# Fitting an antibody Fv to a LysR family regulator

This site posed a mixed chemical problem: small polar side chains, exposed backbone and nonpolar patches lay among charges of both signs. A binder had to cover that surface without stranding its polar groups. The target was a LysR family transcriptional regulator from Betaproteobacteria, possibly a single domain of it.

Target sequence: MPSLRQIQYFLTVADLGGFTPAAGALHVAQSALSRQIGQLEDELGFVLFDREPRGVRLTPAGALYRERVASIPATLTAAADEGAQLSRGRPACCGCCIPVPCPSAA

Starting Fv: VH: QVQLQQWGAGLLKPSETLSLTCAVYGVSVSRYDWYWIRQPPGKGLEWIGEIYNEEVTEYNPSLKSRVTISVDTSKNQFSLKLSSVTAADTAVYYCAREENVDNAIYPQGLDIWGQGTMVTVSS VL: DIQMTQSPSSLSASVGDRVTITCRASQSVSKRLNWYQQKPGKAPKLLIYAADSLHSGVPSRFSGSGSGTDFTLTISSLQPEDFATYYCQQDYNYPLTFGQGTKLEIK

Backbone model:
């Protein structure tokens, strides 16, 4: 089963278009990022990126995988925020389109 | 042509701090993963740690409490400090580079090495 | 930690021989296996990366194979300059680890 860290690393590489900018954004060594992506590919049984002359390109399977997992980090964050709001008895917040605490209705 | 030249004090007493420097020629120290590897006399190789982007480090857990790797971009150098040395730290120490040119998907091994520095910790 | 075990620990061979050195990982490292050559008093020199990719400038008599846990370095026709110690190394997961080495000596 892929780890959440591996999915987050994959999505960041895909979103930023390369391992170099993704390593910077994730604050990890580029070699460590490459190892985690390789481990993810091993677990999935297919490659996510093609090596190109000067960059990174999603494979067709990689593009599908990106589409299917893109919302996982946001879904987990939203579920935690919603659970915390219910635990504190706070009113449901309308109008929020992102997984951040909503402003008070007052 | 990329080259690594390393230096530092080769003879230490127990409890002192080992300090080695590796000068980088031909490329910017800000671009690659830079490594320290050591080899006790007559024995195999041990990974000490690595540094990327001047600040992101990974260390061998066996040494983590005593090791610091850092970069000096103004001199194009990186360094190793290993505190509280004992006789077990006697080894040849190497600096090295891993080729991670522009979005390489997989590491390509340690392709450039310094000449090595013998460090002896006396009893 | 991933343990890397090389076999044999030492080997005697003659110029022209075909030599095979093996490396076994304690768990799968996929193809993340490198081979280095080290001569006395010198730094290691990269030969093979990613299990079977020949590093630039390395003679074609060197080849690597394997995936998962079992890897092989082969020298197809041994030359006088090939007498050295050979190390495998995994770069799949931290800590990075090396095999204990295989010393190749002249017979």

Binder residues are marked HC (heavy chain) or LC (light chain) and numbered sequentially along each chain; unmarked residues belong to the target. Each trial was made on, and compared with, the best design so far, called the template. All structures and binding effects are model predictions, and experiments might show otherwise.

## 1. Tyrosines in CDR-H3 and CDR-L3

HC Y106→R + LC Y92→I was predicted to diminish binding sharply. In the starting design, HC Y106 hydrogen-bonded to E41, while LC Y92 lay against Q39 and hydrogen-bonded to Q39 and D42. Isoleucine lacks the ring and hydroxyl for that role, but the variant could not be placed reliably, and neither mutation could be singled out. The starting design remained the template.

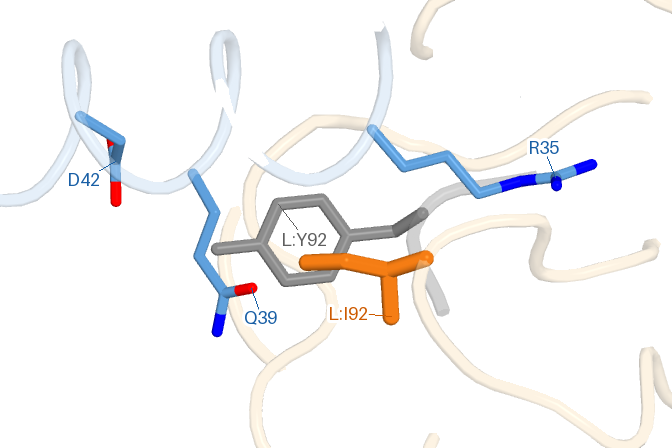
LC Y92→I near R35, Q39 and D42, with the old side chain gray, the new one orange and target residues blue. Throughout, dashed lines are the polar contacts of just the one model drawn; the discussion ignores those that don't recur across predictions.

## 2. The CDR-H2 tyrosine

HC Y52→V was predicted to be harmful and was dropped. The tyrosine had covered A23, A29 and Q30 and hydrogen-bonded to Q30. No dependable complex emerged with valine, which was probably too short to span that patch.

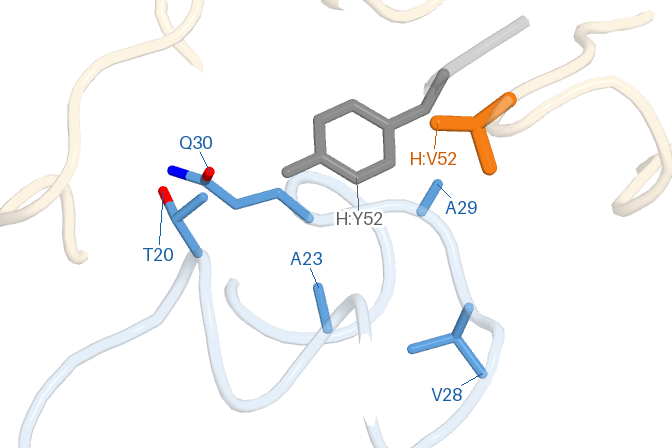
HC Y52→V beside A23, V28, A29 and Q30.

## 3. Asparagines in CDR-H3 and CDR-L3

With HC N103→T + LC N93→L, predicted binding diminished, and the template stood. HC N103 had hydrogen-bonded to the F19 backbone and rested against G55, whereas LC N93 only grazed R35 and Q39. The heavy-chain residue had more to lose, but the variant's placement was too uncertain to show the cause.

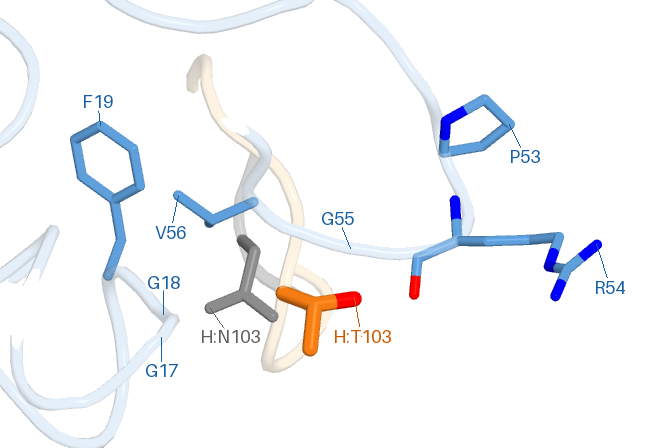
HC N103→T near F19, G55 and V56.

## 4. CDR-H1 and CDR-L3

HC D33→E + LC Y94→L was predicted to boost binding and became the template. HC E33 kept the aspartate's hydrogen bonds to S31 and also reached the Q30 backbone, plausibly through its extra methylene. LC L94 stayed against R35, giving up the tyrosine's hydrogen bond there and its contact with A32. Elsewhere, LC R32 gained a hydrogen bond to S34 and LC S30 lost one to D42. The benefit belonged to the pair.

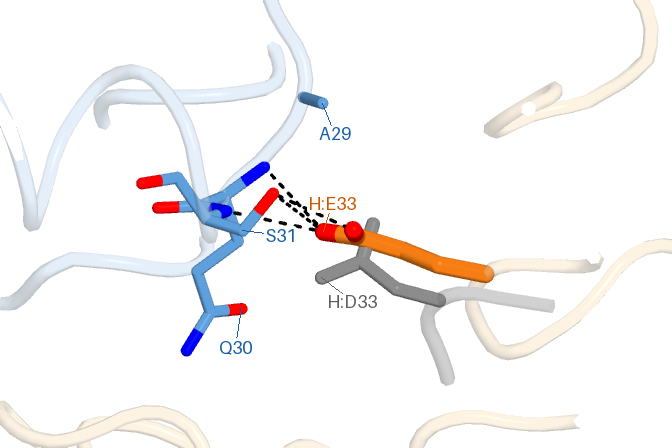
HC D33→E beside A29, Q30 and S31.

## 5. Tyrosines in CDR-H2 and CDR-H3

HC Y52→R + HC Y106→N was predicted to be harmful and was not kept. In this template, HC Y52 lay over V28 and A29, and HC Y106 against R51. Both replacements made only glancing contact. New hydrogen bonds from HC N103 to the F19 and T20 backbone apparently could not offset the lost packing.

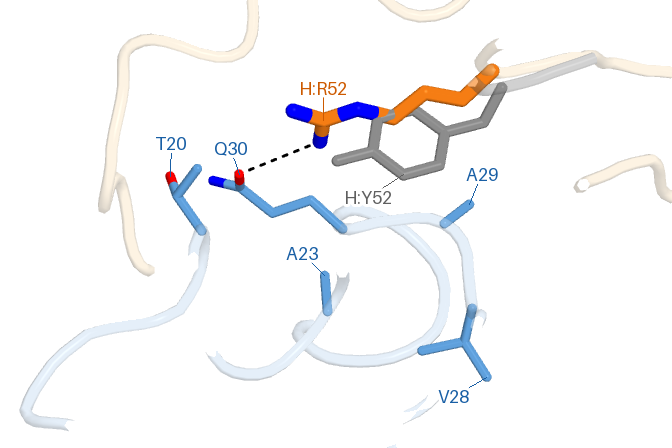
HC Y52→R near V28, A29 and Q30.

## 6. CDR-H3 and CDR-L1

HC E98→K + LC S30→T left predicted binding about unchanged, so the template stayed. HC K98 hydrogen-bonded to S31, which the glutamate had only brushed, but brought a positive charge near R35. HC E50 lost its bond to S31, while LC D91 gained a salt bridge with R35; these changes may have cancelled. LC T30, like the serine, hardly reached D42.

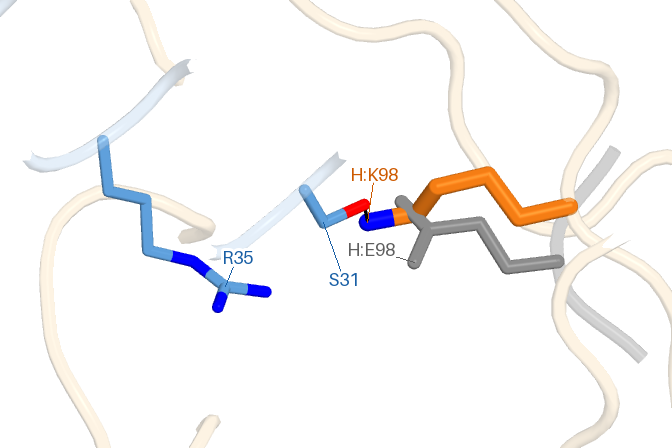
HC E98→K beside S31 and R35.

## 7. CDR-H2 and CDR-H3

HC Y52→M + HC N100→S was predicted to be harmless, though no improvement, and was set aside. HC M52 retained contact with A29 but not V28, and HC S100 largely withdrew from Q30. HC E33 picked up contact with A29. Methionine's long nonpolar chain may have stood in for the ring better than valine had.

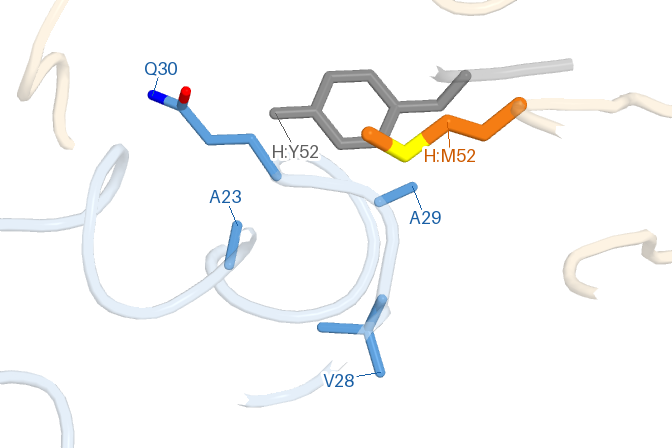
HC Y52→M near V28, A29 and Q30.

## 8. Charges in CDR-H3 and CDR-L1

Predicted binding held roughly level with HC Y106→K + LC R32→D, which was not adopted. HC K106 lost the tyrosine's contact with R51, and LC D32 abandoned the arginine's hydrogen bonds to S34. Possible compensation came from a backbone bond between HC D102 and F19 and a salt bridge between LC D91 and R35. Neither original side chain seemed indispensable.

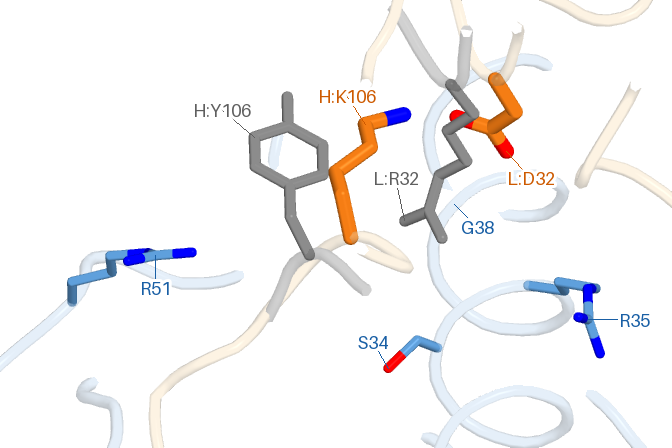
HC Y106→K + LC R32→D around S34, R35, G38 and R51.

## 9. The middle of CDR-H3

HC D102→R + HC N103→D was predicted to be neutral, leaving the template in place. HC R102 skimmed T20 much as the aspartate had. HC D103 traded the asparagine's G55 contact for G18 and V56 and hydrogen-bonded to the F19 and T20 backbone, whose NH groups can suit a carboxylate.

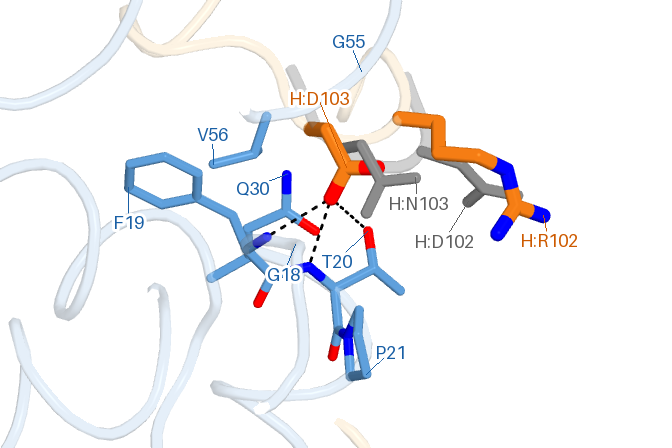
HC D102→R + HC N103→D near G18, F19, T20 and V56.

## 10. The CDR-L3 leucine

LC L94→Q was predicted to be harmless but brought no gain and was not retained. The glutamine only brushed A32 and R35, where leucine had made firm contact with R35. LC L96 took up contact with R35 and HC Y35 hydrogen-bonded to S31, so neighbors may have made up the difference.

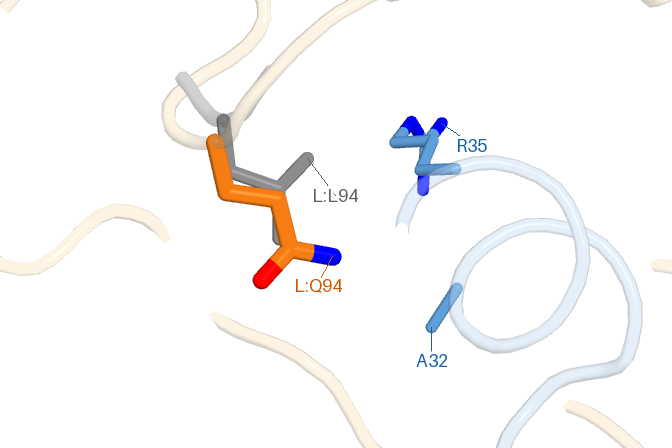
LC L94→Q beside A32 and R35.

## 11. Two CDR-L3 positions

LC D91→F + LC L94→K was predicted to be very harmful and was discarded. Both original residues had met R35, LC D91 through its backbone and LC L94 through packing. The variant had no trustworthy binding geometry. Removing an acid while adding a base beside R35 could have caused repulsion, though the bulky phenylalanine was also suspect.

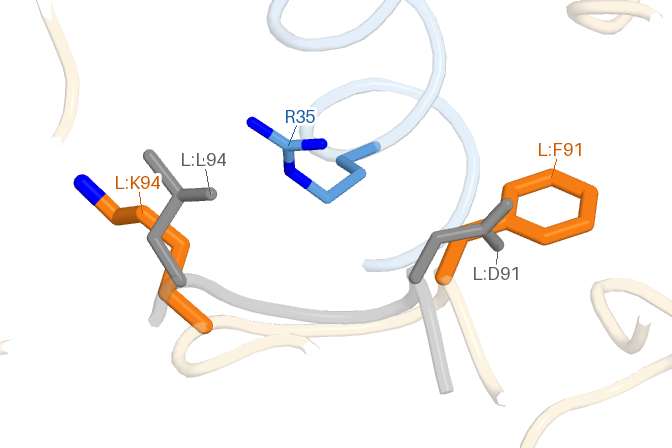
LC D91→F + LC L94→K near R35.

## 12. CDR-H3 and CDR-L3

HC N103→D + LC Y92→R diminished predicted binding, and the template was unchanged. LC R92 stayed against Q39 and formed a salt bridge with D42, but lost the backbone hydrogen bond to Q39. HC D103 sat loosely this time, without the asparagine's bond to T20, and HC I105 lost contact with F19. A new salt bridge thus did not ensure improvement.

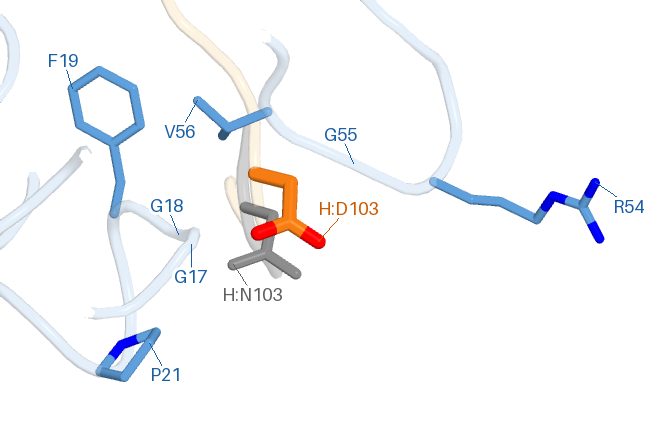
HC N103→D near F19, G55 and V56.

## 13. The CDR-L1 arginine

LC R32→F was predicted to boost binding greatly and became the template. The arginine had hydrogen-bonded to S34; the phenylalanine lay across S34, R35 and G38. Glycine leaves a flat opening on a helix, which probably suited a ring. Charge removal alone seemed an incomplete explanation, since the pair containing LC D32 had been neutral. CDR-H3 also gained backbone hydrogen bonds to F19 and R51, while HC Y106 left R51.

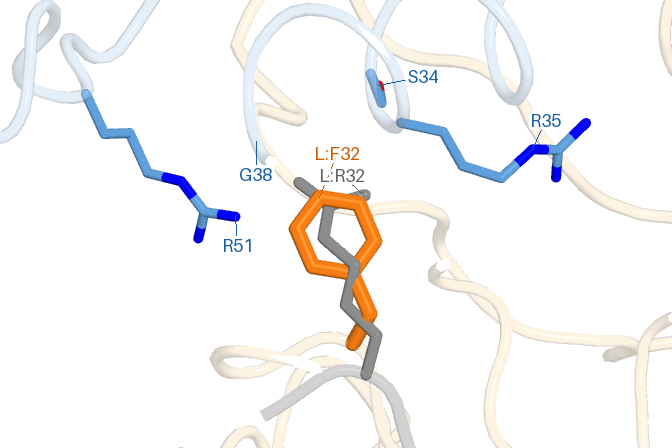
LC R32→F beside S34, R35 and G38.

## 14. Side-chain size in CDR-H2 and CDR-H3

HC Y52→I + HC I105→Y was predicted to diminish binding severely and was rejected. HC I52 kept A29 but lost V28. HC I105 had nestled among F19, F49, D50, R51 and V56; the tyrosine shifted toward I37 and E41, leaving F49, D50 and V56. It hydrogen-bonded to E41 and R51, but neighboring loop residues lost bonds to R51 and E52. The ring may have been too large for the pocket, though its effect was not isolated.

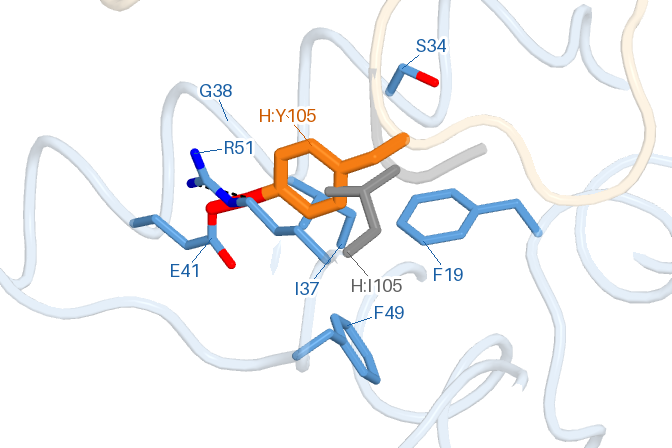
HC I105→Y near F19, I37, E41, F49 and R51.

## 15. Tyrosines in CDR-H1 and CDR-H3

Predictions marked HC Y35→N + HC Y106→F as harmful, so neither mutation was carried forward. HC N35 lost a faint contact with S31, and HC F106 grazed S34 as before. A backbone hydrogen bond to S34 passed from HC I105 to HC A104. These small changes did not explain the decline.

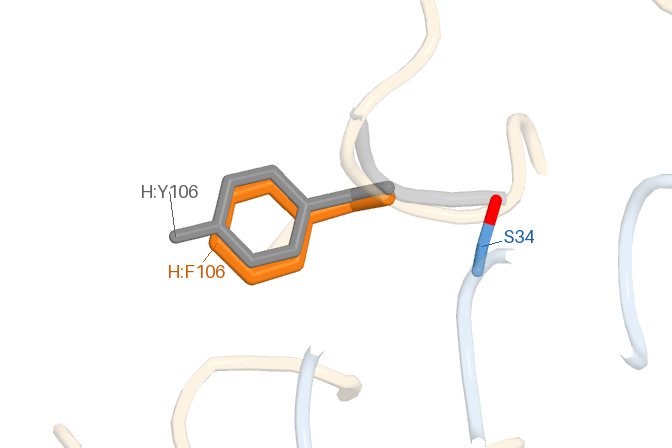
HC Y106→F near S34.

## 16. CDR-H2 and the CDR-H3 aspartate

HC Y52→G + HC D102→R was predicted to be strongly harmful, and the template held. Glycine left V28 and A29 without the ring. HC R102 leaned on T20 but lacked the hydrogen bonds that HC D102 now made to F19 and T20, and HC N103 lost bonds to R51 and E52. The arginine had been tolerated in trial 9, with another partner and before those HC D102 bonds had formed, so either mutation could have contributed.

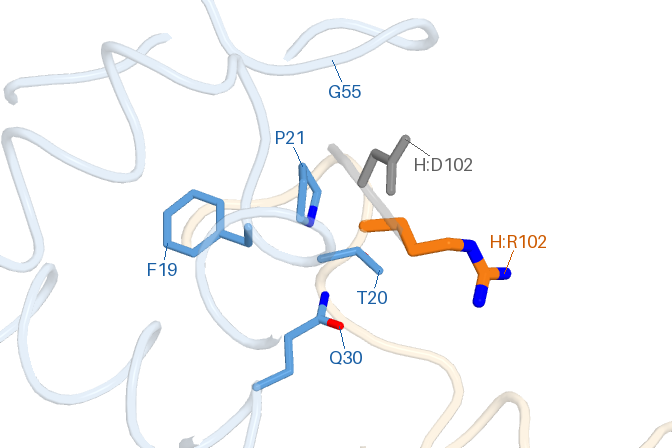
HC D102→R near F19, T20 and P21.

## 17. The CDR-H3 valine and a CDR-L1 serine

HC V101→E + LC S28→G was predicted to be helpful and became the template. HC E101 kept the valine's backbone hydrogen bond to Q30, lost the one to T20 and added a salt bridge with R51. LC G28 gave up only a marginal contact with D42. The charge pairing was a plausible source of the gain, but was not tested alone.

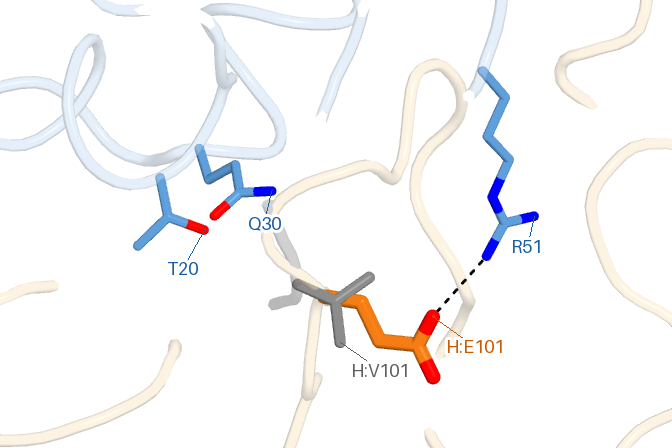
HC V101→E near T20, Q30 and R51.

## 18. Aspartates in CDR-H3 and CDR-L3

HC D102→T + LC D91→Q boosted predicted binding and was adopted. HC T102 preserved the backbone pairing with F19 and replaced packing against T20 with a backbone hydrogen bond. LC Q91, like the aspartate, remained at the fringe of R35. Shedding charges that lacked firm partners may have lowered the cost of burial, but the contacts did not settle it.

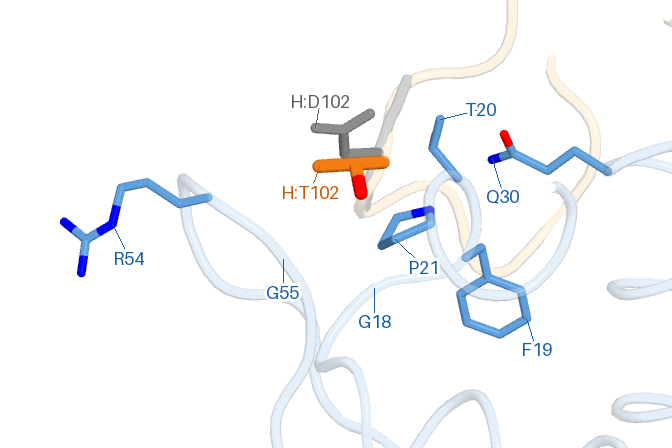
HC D102→T beside F19, T20 and P21.

## What the predictions favored

The design from trial 18 was the best overall, with a confidently modelled interface and far better predicted binding than the start. It carried HC D33→E + V101→E + D102→T and LC S28→G + R32→F + D91→Q + Y94→L.

Final Fv: VH: QVQLQQWGAGLLKPSETLSLTCAVYGVSVSRYEWYWIRQPPGKGLEWIGEIYNEEVTEYNPSLKSRVTISVDTSKNQFSLKLSSVTAADTAVYYCAREENETNAIYPQGLDIWGQGTMVTVSS VL: DIQMTQSPSSLSASVGDRVTITCRASQGVSKFLNWYQQKPGKAPKLLIYAADSLHSGVPSRFSGSGSGTDFTLTISSLQPEDFATYYCQQQYNLPLTFGQGTKLEIK

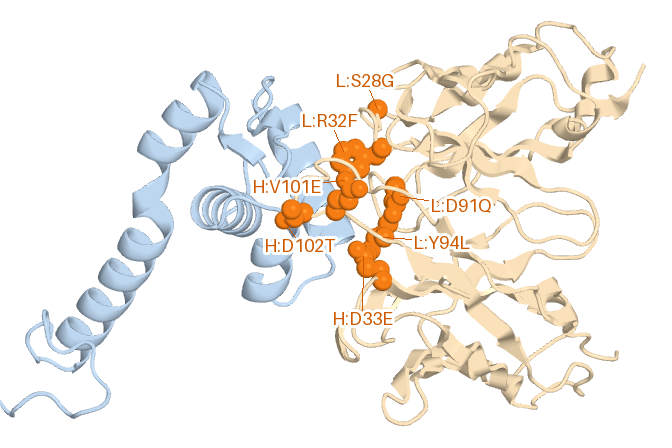
The final complex, with the target pale blue, the binder pale orange and side chains that differ from the start as orange spheres.

The clearest preference was for an aromatic ring at LC 32, over S34, R35 and G38. The predictions also favored a large, uncharged side chain at HC 52 by V28 and A29, and the compact HC I105 between F19, F49 and V56. LC Y92 served Q39 and D42, while LC 94 accepted leucine or glutamine beside R35.

Polar recognition rested on HC E33 at Q30 and S31, and on the CDR-H3 backbone at F19, T20, Q30, S34 and R51. Threonine at HC 102 and asparagine at HC 103 suited that arrangement. Glutamate at HC 101 belonged to a favorable pair, although its R51 salt bridge was not evident in the final model.

The predictions argued against short or charged residues at HC 52, a large ring at HC 105, replacing LC Y92, and making CDR-L3 more positive beside R35. Apart from valine at HC 52, those warnings came from paired mutations and remained tentative.